User: The target is a DUF2158 domain-containing protein from Paracoccaceae.

Target sequence: MKVELGSVVYLKSGGPLMTVEELGEHADARCAWFVDLAVQREWFALAALQPQDPPKAGVASPAKKVVK

Starting minibinder sequence: SSSSDDDKALAKLVKEIAEEVTKAFLAKKAANGDDEEVDEDDIEEIGEMALDKFKKSGKIKNPKLIPVMVNAAVNNAIKIIEAQ

A model of the two together, with the target as the first chain:
């Protein structure tokens, strides 16, 4: 369970799927993600990041439409 | 180019690919006479199409962004499909 360059992560508090683009000197990482079609980048503490579980086919699934 | 220009190019690419996979998916559903709601198998298929298109585009300098770009394109495609 390591956060490295290129790791796919999300905030432990919840949030979008992100990729680690840069590791900082203060136990932080610069992550990139999308809001709709716009790329966002921000620095987060490593302690706030959760690496995505390995073997999720299709990545963290987008919201699946639920049949009622 | 600067990161701002790169970011705009990535956003444009995500939009283009989302539209392409949406059109291909809807055409396939119409051809099969299938009007069922999008399920997890459909989402995976859309994601595979998007992944292939991103790789073939040659416009992604950092391949580690591909997973999040695929996710963004799939989410956008689902929004379009559900608005049909």
């Amino acid at each position: 369970m390591k956060v490295e360059l290129g790791s796919v992560v999300y905030l432990k508090s919840g949030g979008p799927l992100m990729t680690v683009e840069e590791l900082g000197e203060h136990a932080d990482a610069r992550c990139a993600w999308f809001v709709d079609l716009a790329v966002q980048r921000e620095w987060f503490a490593l302690a706030a990041l959760q690496p995505q579980d390995p073997p999720k086919a299709g990545v963290a699934s987008p919201a699946k439409k639920v049949v009622k | 180019s600067s990161s701002s220009d790169d970011d705009k190019a990535l956003a444009k690419l995500v939009k283009e690919i989302a539209e392409e996979v949406t059109k291909a998916f809807l055409a396939k559903k119409a051809a099969n006479g299938d009007d069922e709601e999008v399920d997890e198998d459909d989402i995976e298929e859309i994601g595979e199409m998007a992944l292939d298109k991103f790789k073939k585009s040659g416009k992604i300098k950092n391949p580690k962004l591909i997973p999040v770009m695929v996710n963004a394109a799939v989410n956008n495609a689902i929004k379009i499909i559900e608005a049909q």

Expert: Every structure and effect described here comes from computational prediction, not from measurement.

User: Binder Val74, in helix 3, rests against target Pro62. Would the Val74Met variant be preferred over the starting sequence for engaging the target?

Expert: No; neither is predicted to bind better. Met74 meets target Val59 instead, and binder Glu37 picks up target Lys68. Trading one nonpolar contact for another probably gains little. The start remains the parent sequence, on which the next edit is made.

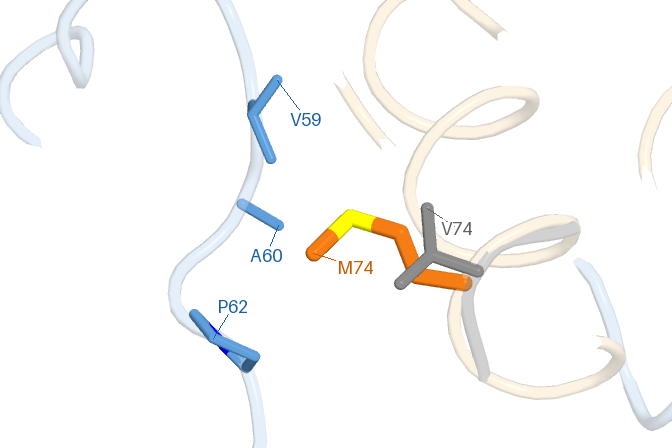
Val74Met beside target Val59, Ala60 and Pro62, with the old side chain gray, the new one orange and target residues blue. These views use one predicted model apiece and draw its polar contacts as dashes; only those that persist from model to model count as bonds in the text.

User: Binder Asp7, in helix 1, touches target Val39 and forms a salt bridge with target Arg41. Does Asp7Tyr give better predicted affinity than the parent sequence has?

Expert: No, poorer predicted affinity, so it is dropped. In a shifted pose, Tyr7 hydrogen-bonds to target Glu21 and lies against Phe34 and Val39. Other contacts form, but the salt bridge goes, and binder Val14, Lys64 and Leu65 lose target Leu37, Leu5 and Glu21, respectively. Together the losses may outweigh the gains.

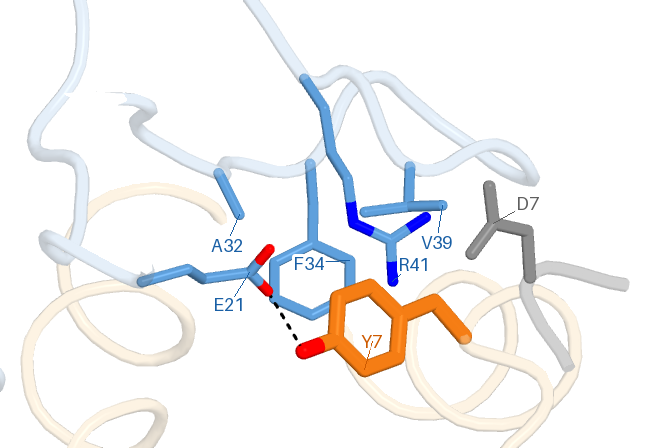
Asp7Tyr with target Glu21, Phe34, Val39 and Arg41.

User: Tell me whether Asp7Arg, replacing that same bridging aspartate, leaves modelled binding better or worse.

Expert: Better, in the prediction, and this variant becomes the parent sequence. Arg7 still touches target Val39, while the binder moves so that its Asp6 pairs with target Arg41 and its Leu10 reaches Val39. The benefit probably comes from this rearrangement, which hands the salt bridge to a neighbour and adds nonpolar contact.

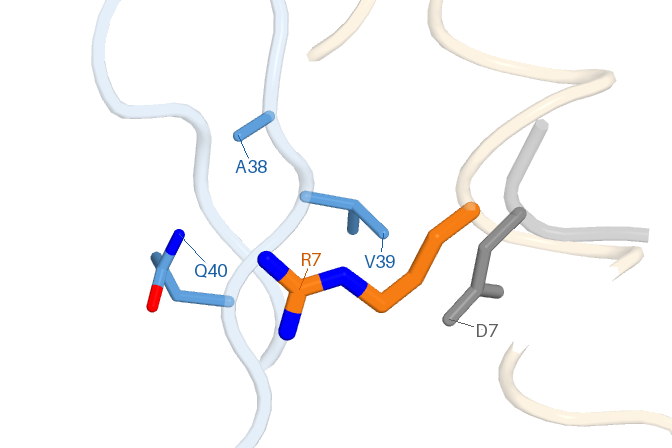
Asp7Arg near target Ala38, Val39 and Gln40, with the old binder laid onto the new pose.

User: Binder Leu10 now leans on target Val39. Is the Leu10Tyr variant predicted to be the better binder?

Expert: No, predicted far worse, so Leu10 stays. The variant cannot be placed reliably on the target, leaving its contacts unknown. A rigid ring with a hydroxyl may not fit the nonpolar space that leucine fills.

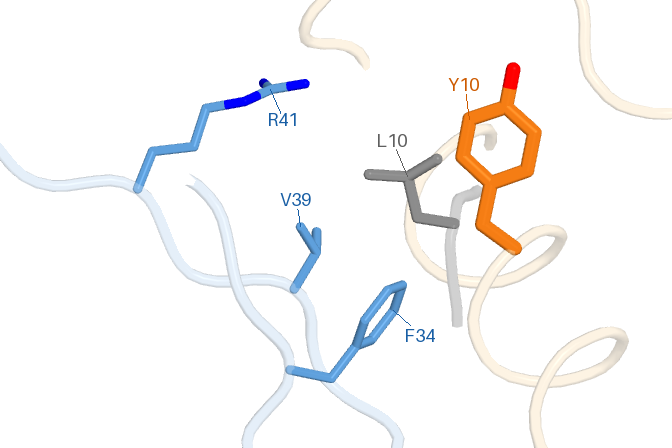
Leu10Tyr with target Phe34, Val39 and Arg41.

User: Binder Asp6 holds the salt bridge to target Arg41. Would the Asp6Ser variant be preferred over the parent sequence?

Expert: No, the parent sequence is expected to bind far better and is kept. No dependable pose emerges. Serine is short and neutral, so losing the charge that pairs with Arg41 is the likely cause.

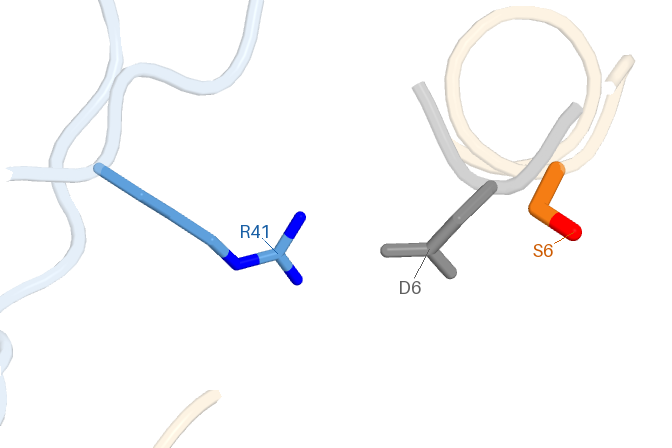
Asp6Ser near target Arg41, with the variant laid onto the earlier pose.

User: Binder Lys15, in helix 1, lies against target Leu37. Does Lys15Pro improve the computed affinity?

Expert: No, computed affinity is far poorer, with no clear docking position, and Lys15 stays. Proline lacks the backbone amide hydrogen that a helix needs, so it may distort helix 1 as well as remove the lysine's contact.

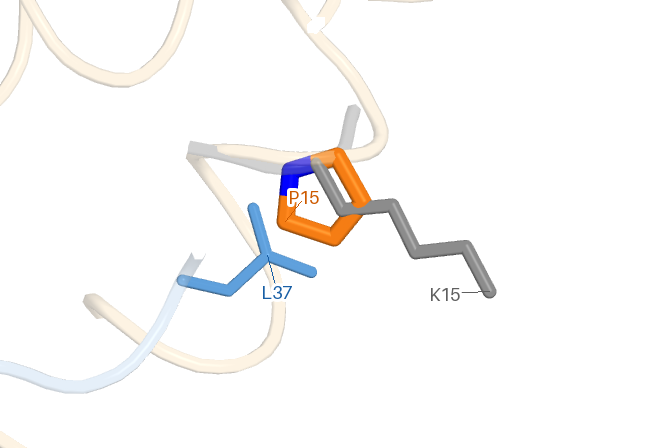
Lys15Pro near target Leu37, overlaid on the earlier pose.

User: Tell me whether Asp6Glu, at the binder position paired with target Arg41, makes predicted binding better or worse.

Expert: Better, as modelled, and the edit joins Asp7Arg in the parent sequence. Glu6 keeps the salt bridge while the pose adjusts. Glutamate carries the same charge one methylene farther out, which may let the pair form while the rest of the helix settles more comfortably.

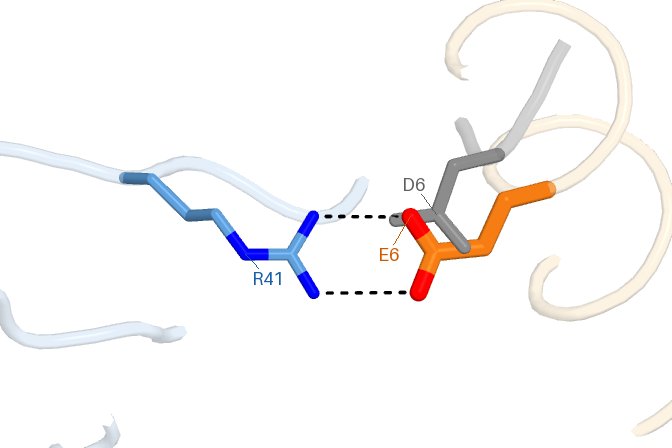
Asp6Glu with target Arg41.

User: Binder Ala11, in helix 1, touches target Leu37. Is the Ala11Arg variant predicted to be the better binder here?

Expert: No, predicted much worse, and it is set aside. Its placement is too uncertain to read contacts from. A positive charge may be unwelcome against a leucine, especially between binder Arg7 and Lys15 on the same helical face.

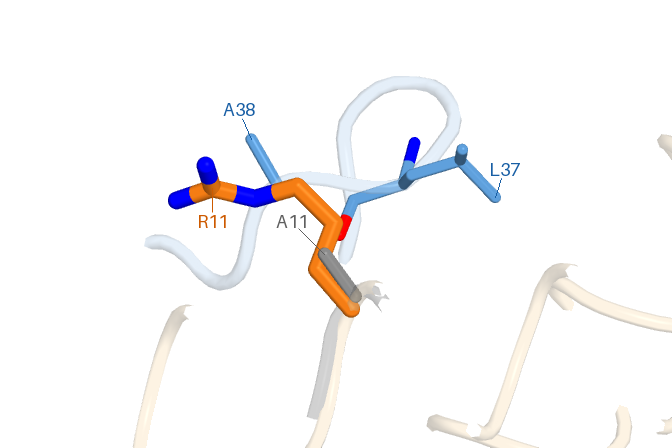
Ala11Arg near target Leu37 and Ala38, overlaid on the earlier pose.

User: Binder Glu6 pairs with target Arg41. Would the Glu6Trp variant be preferred for engaging the target?

Expert: No, the parent sequence binds far better in the prediction, so Glu6 stays. The variant finds no convincing pose. Tryptophan can stack against arginine, but both a small and a large neutral residue fare badly here, suggesting that the negative charge matters.

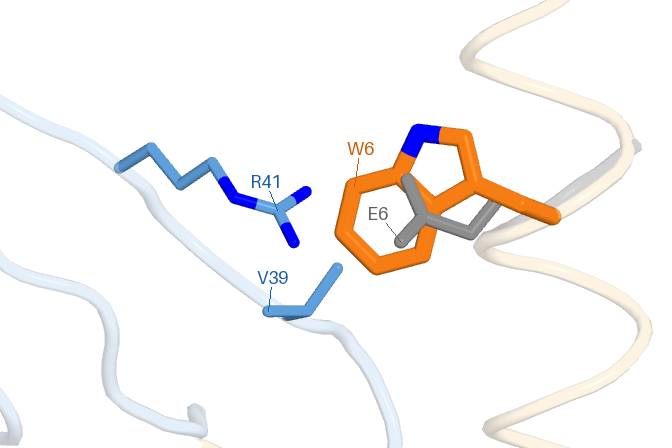
Glu6Trp near target Val39 and Arg41, overlaid on the earlier pose.

User: Binder Pro67, early in helix 3, sits against target Val8. Does Pro67Leu give better expected affinity than the parent sequence has?

Expert: No, far poorer expected affinity, and the edit is dropped. There is no trustworthy pose to inspect. Leucine is also nonpolar, so proline's compact shape or its restraint on the backbone is probably what counts.

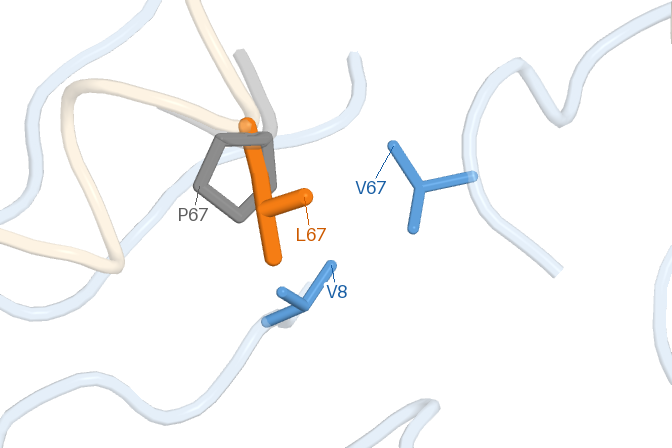
Pro67Leu near target Val8 and Val67, overlaid on the earlier pose.

User: Binder Val74 has no consistent target contact in the current parent sequence. Tell me whether Val74Leu leaves modelled binding better or worse.

Expert: Far worse, as modelled, with no reliable placement, so Val74 stays. The contacts do not explain this. Methionine is tolerated here in the starting sequence, so the effect may depend on side-chain shape or on the intervening edits.

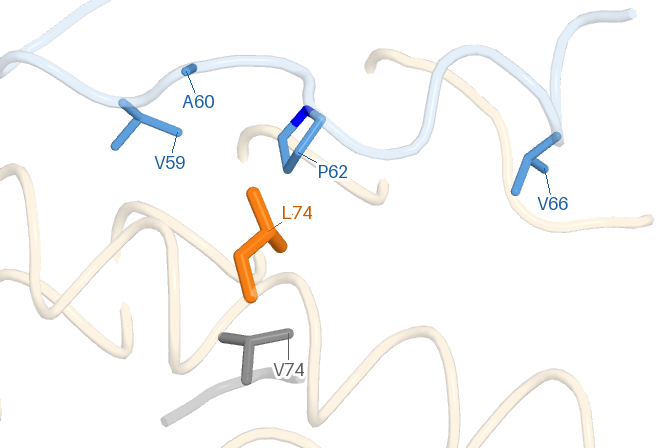
Val74Leu with target Val59, Ala60, Pro62 and Val66.

User: Ala11Tyr replaces the binder alanine next to target Leu37. Is this variant predicted to be the better binder?

Expert: No, predicted comparable, and Ala11 is retained. The binder shifts, Tyr11 touches target Leu37 and Ala38, and binder Val68 and Asn76 gain target Leu17 and Leu37, respectively, without a net benefit. Since a large ring is accommodated, arginine's trouble here seems more about charge than bulk.

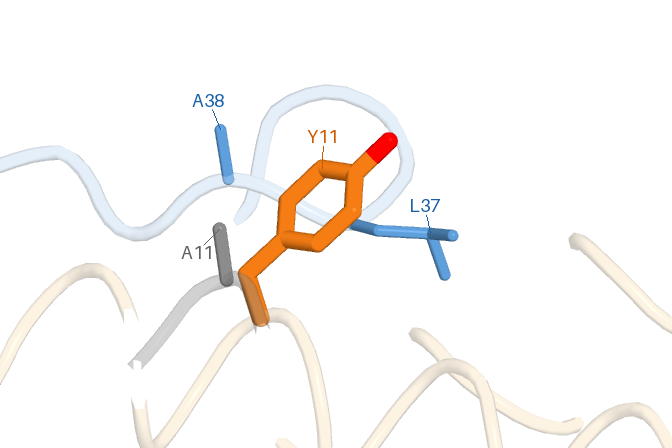
Ala11Tyr with target Leu37 and Ala38.

User: Binder Glu40, in helix 2, only grazes target Ala63. Would the Glu40Lys variant be preferred over the parent sequence?

Expert: No, the parent sequence is predicted to bind far better and stands. The variant has no well-defined pose, and so faint a contact cannot explain the drop. One possibility is that reversing the charge repels the target's lysine-rich tail.

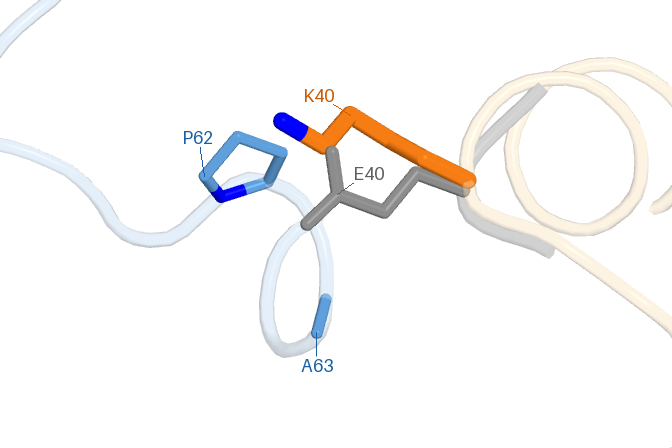
Glu40Lys near target Pro62 and Ala63, overlaid on the earlier pose.

User: Binder Lys64, in helix 3, touches target Leu5, Gly6 and Glu21 and has a backbone hydrogen bond to Thr19. Does Lys64Phe give better computed affinity?

Expert: Yes, better computed affinity, and the edit enters the parent sequence. Phe64 keeps Leu5, Gly6 and the hydrogen bond but no longer touches Glu21. An aromatic ring probably covers the leucine and the exposed glycine backbone better than a flexible, charged chain does.

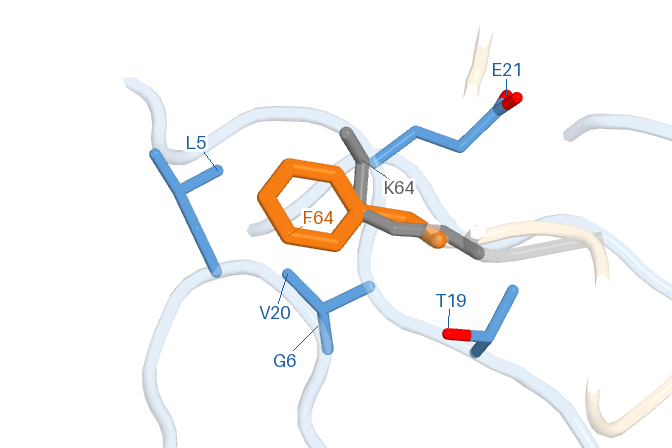
Lys64Phe with target Leu5, Gly6, Thr19 and Glu21.

User: Binder Asn76, in helix 3, just brushes target Leu37. Tell me whether Asn76Gln makes expected binding better or worse.

Expert: Neither; predicted binding looks about equal, so Asn76 stays. The pose moves and the longer glutamine settles against Leu37, but a polar amide probably gains little from meeting a leucine.

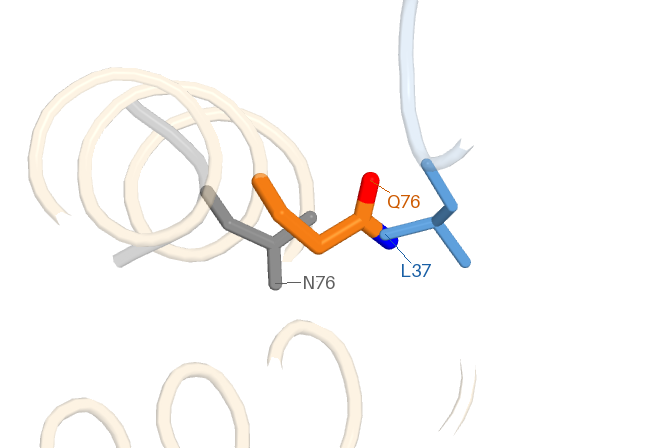
Asn76Gln with target Leu37.

User: Its neighbour, binder Asn75, makes no lasting target contact. Is the Asn75Thr variant predicted to be the better binder?

Expert: No, predicted comparable, and the parent sequence is unchanged. Thr75 finds no regular partner either, so this position probably contributes little to the interface.

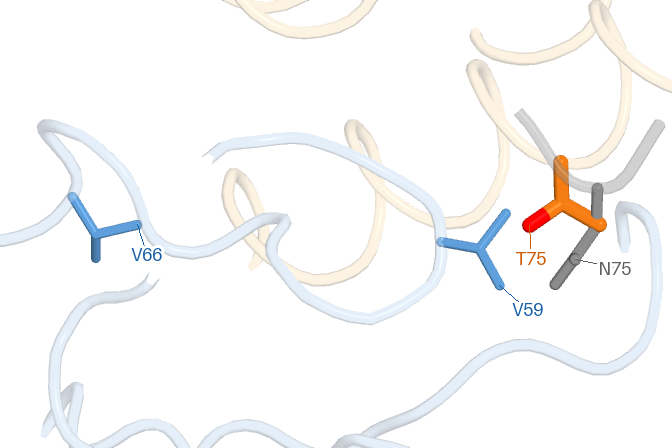
Asn75Thr with target Val59 and Val66.

User: Binder Ala18, in helix 1, also lacks a stable target contact. Would the Ala18Ser variant be preferred?

Expert: No; neither is expected to bind better, and Ala18 stays. Ser18 remains clear of the target, although binder Asn76 gains contact with target Leu37. The added hydroxyl seems too distant to matter.

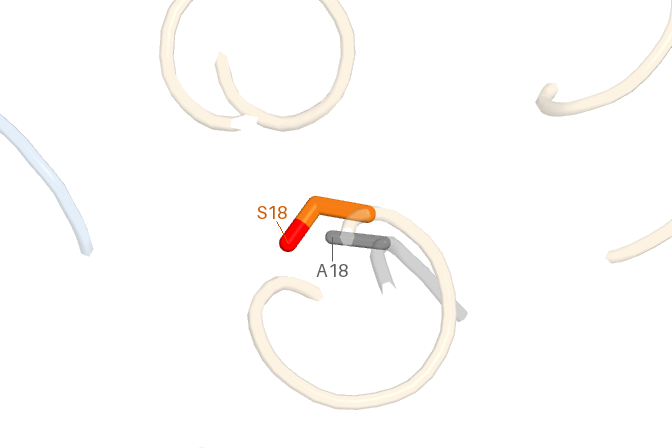
Ala18Ser, with no target residue close enough to be drawn.

User: Binder Leu51, in helix 2, has no regular partner on the target. Does Leu51Val give better modelled affinity than the parent sequence has?

Expert: No, about equal modelled affinity, so it is not adopted. Val51 touches target Ala57, but a small contact with a loop residue probably adds little.

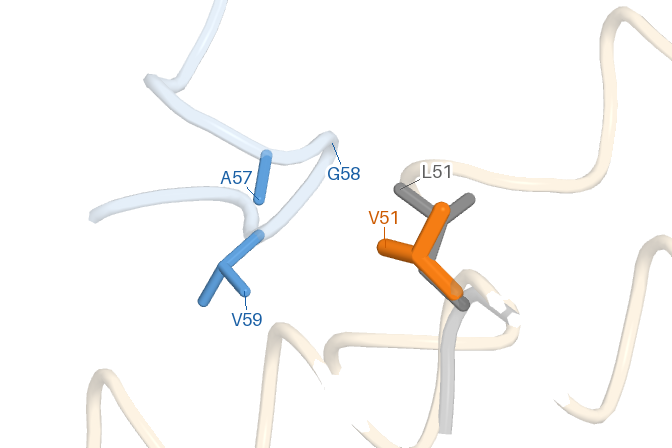
Leu51Val with target Ala57, Gly58 and Val59.

User: Tell me whether Pro67Ser, replacing the binder proline against target Val8, leaves predicted binding better or worse.

Expert: Far worse, by prediction, and Pro67 stays. The binder moves, and Ser67 makes no persistent target contact. With leucine also faring badly, neither small size nor nonpolar character alone appears to replace proline.

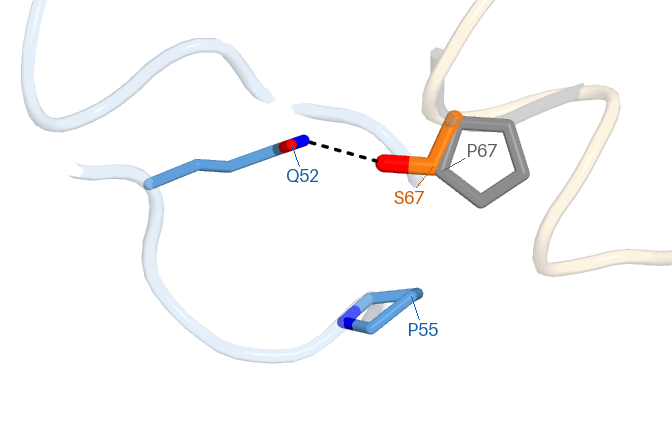
Pro67Ser near target Gln52 and Pro55, with the old binder laid onto the new pose.

User: Which design comes out best overall?

Expert: Asp6Glu + Asp7Arg + Lys64Phe, which is predicted to bind far better than the start and has a confidently modelled interface.

Final sequence: SSSSDERKALAKLVKEIAEEVTKAFLAKKAANGDDEEVDEDDIEEIGEMALDKFKKSGKIKNPFLIPVMVNAAVNNAIKIIEAQ

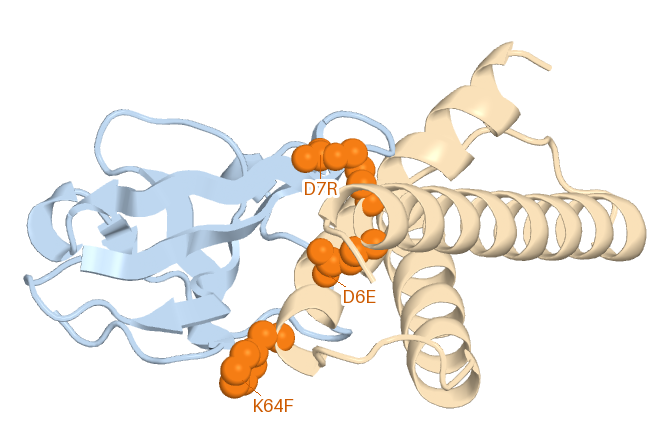
The whole final complex, with the target pale blue, the binder pale orange and the side chains that differ from the start as orange spheres.

User: What does this target want from a binder?

Expert: The predictions favor a nonpolar centre flanked by charge pairs, carried mainly by helices 1 and 3. Binder Leu10, Ala11, Val14, Lys15, Met69 and Ala72 cover the target patch of Phe34, Leu37 and Val39. Binder Val68 spans target Met18, Thr19 and Phe34, and binder Asn71 meets target Leu17. Several of these positions are never edited, so their roles rest on the modelled structure alone.

On the binder, the predictions favor an acid at position 6 for target Arg41, with glutamate ahead of aspartate, and arginine over aspartate or tyrosine at 7. They also favor phenylalanine at 64 against target Leu5 and Gly6, proline at 67 against target Val8, and keeping glutamate at 40, which ends up beside target Lys68. Binder Lys79 adds a salt bridge to target Asp36, and binder Asn62 a hydrogen bond to target Glu21.

The binder changes to avoid, on these predictions, are a neutral residue at 6, tyrosine at 10, a positive charge at 11 or 40, proline at 15, leucine at 74 and the loss of Pro67. Extra contacts from positions 11, 51 and 76 bring no predicted gain, so matching charge and shape at the existing contacts looks more useful than simply touching more of the target.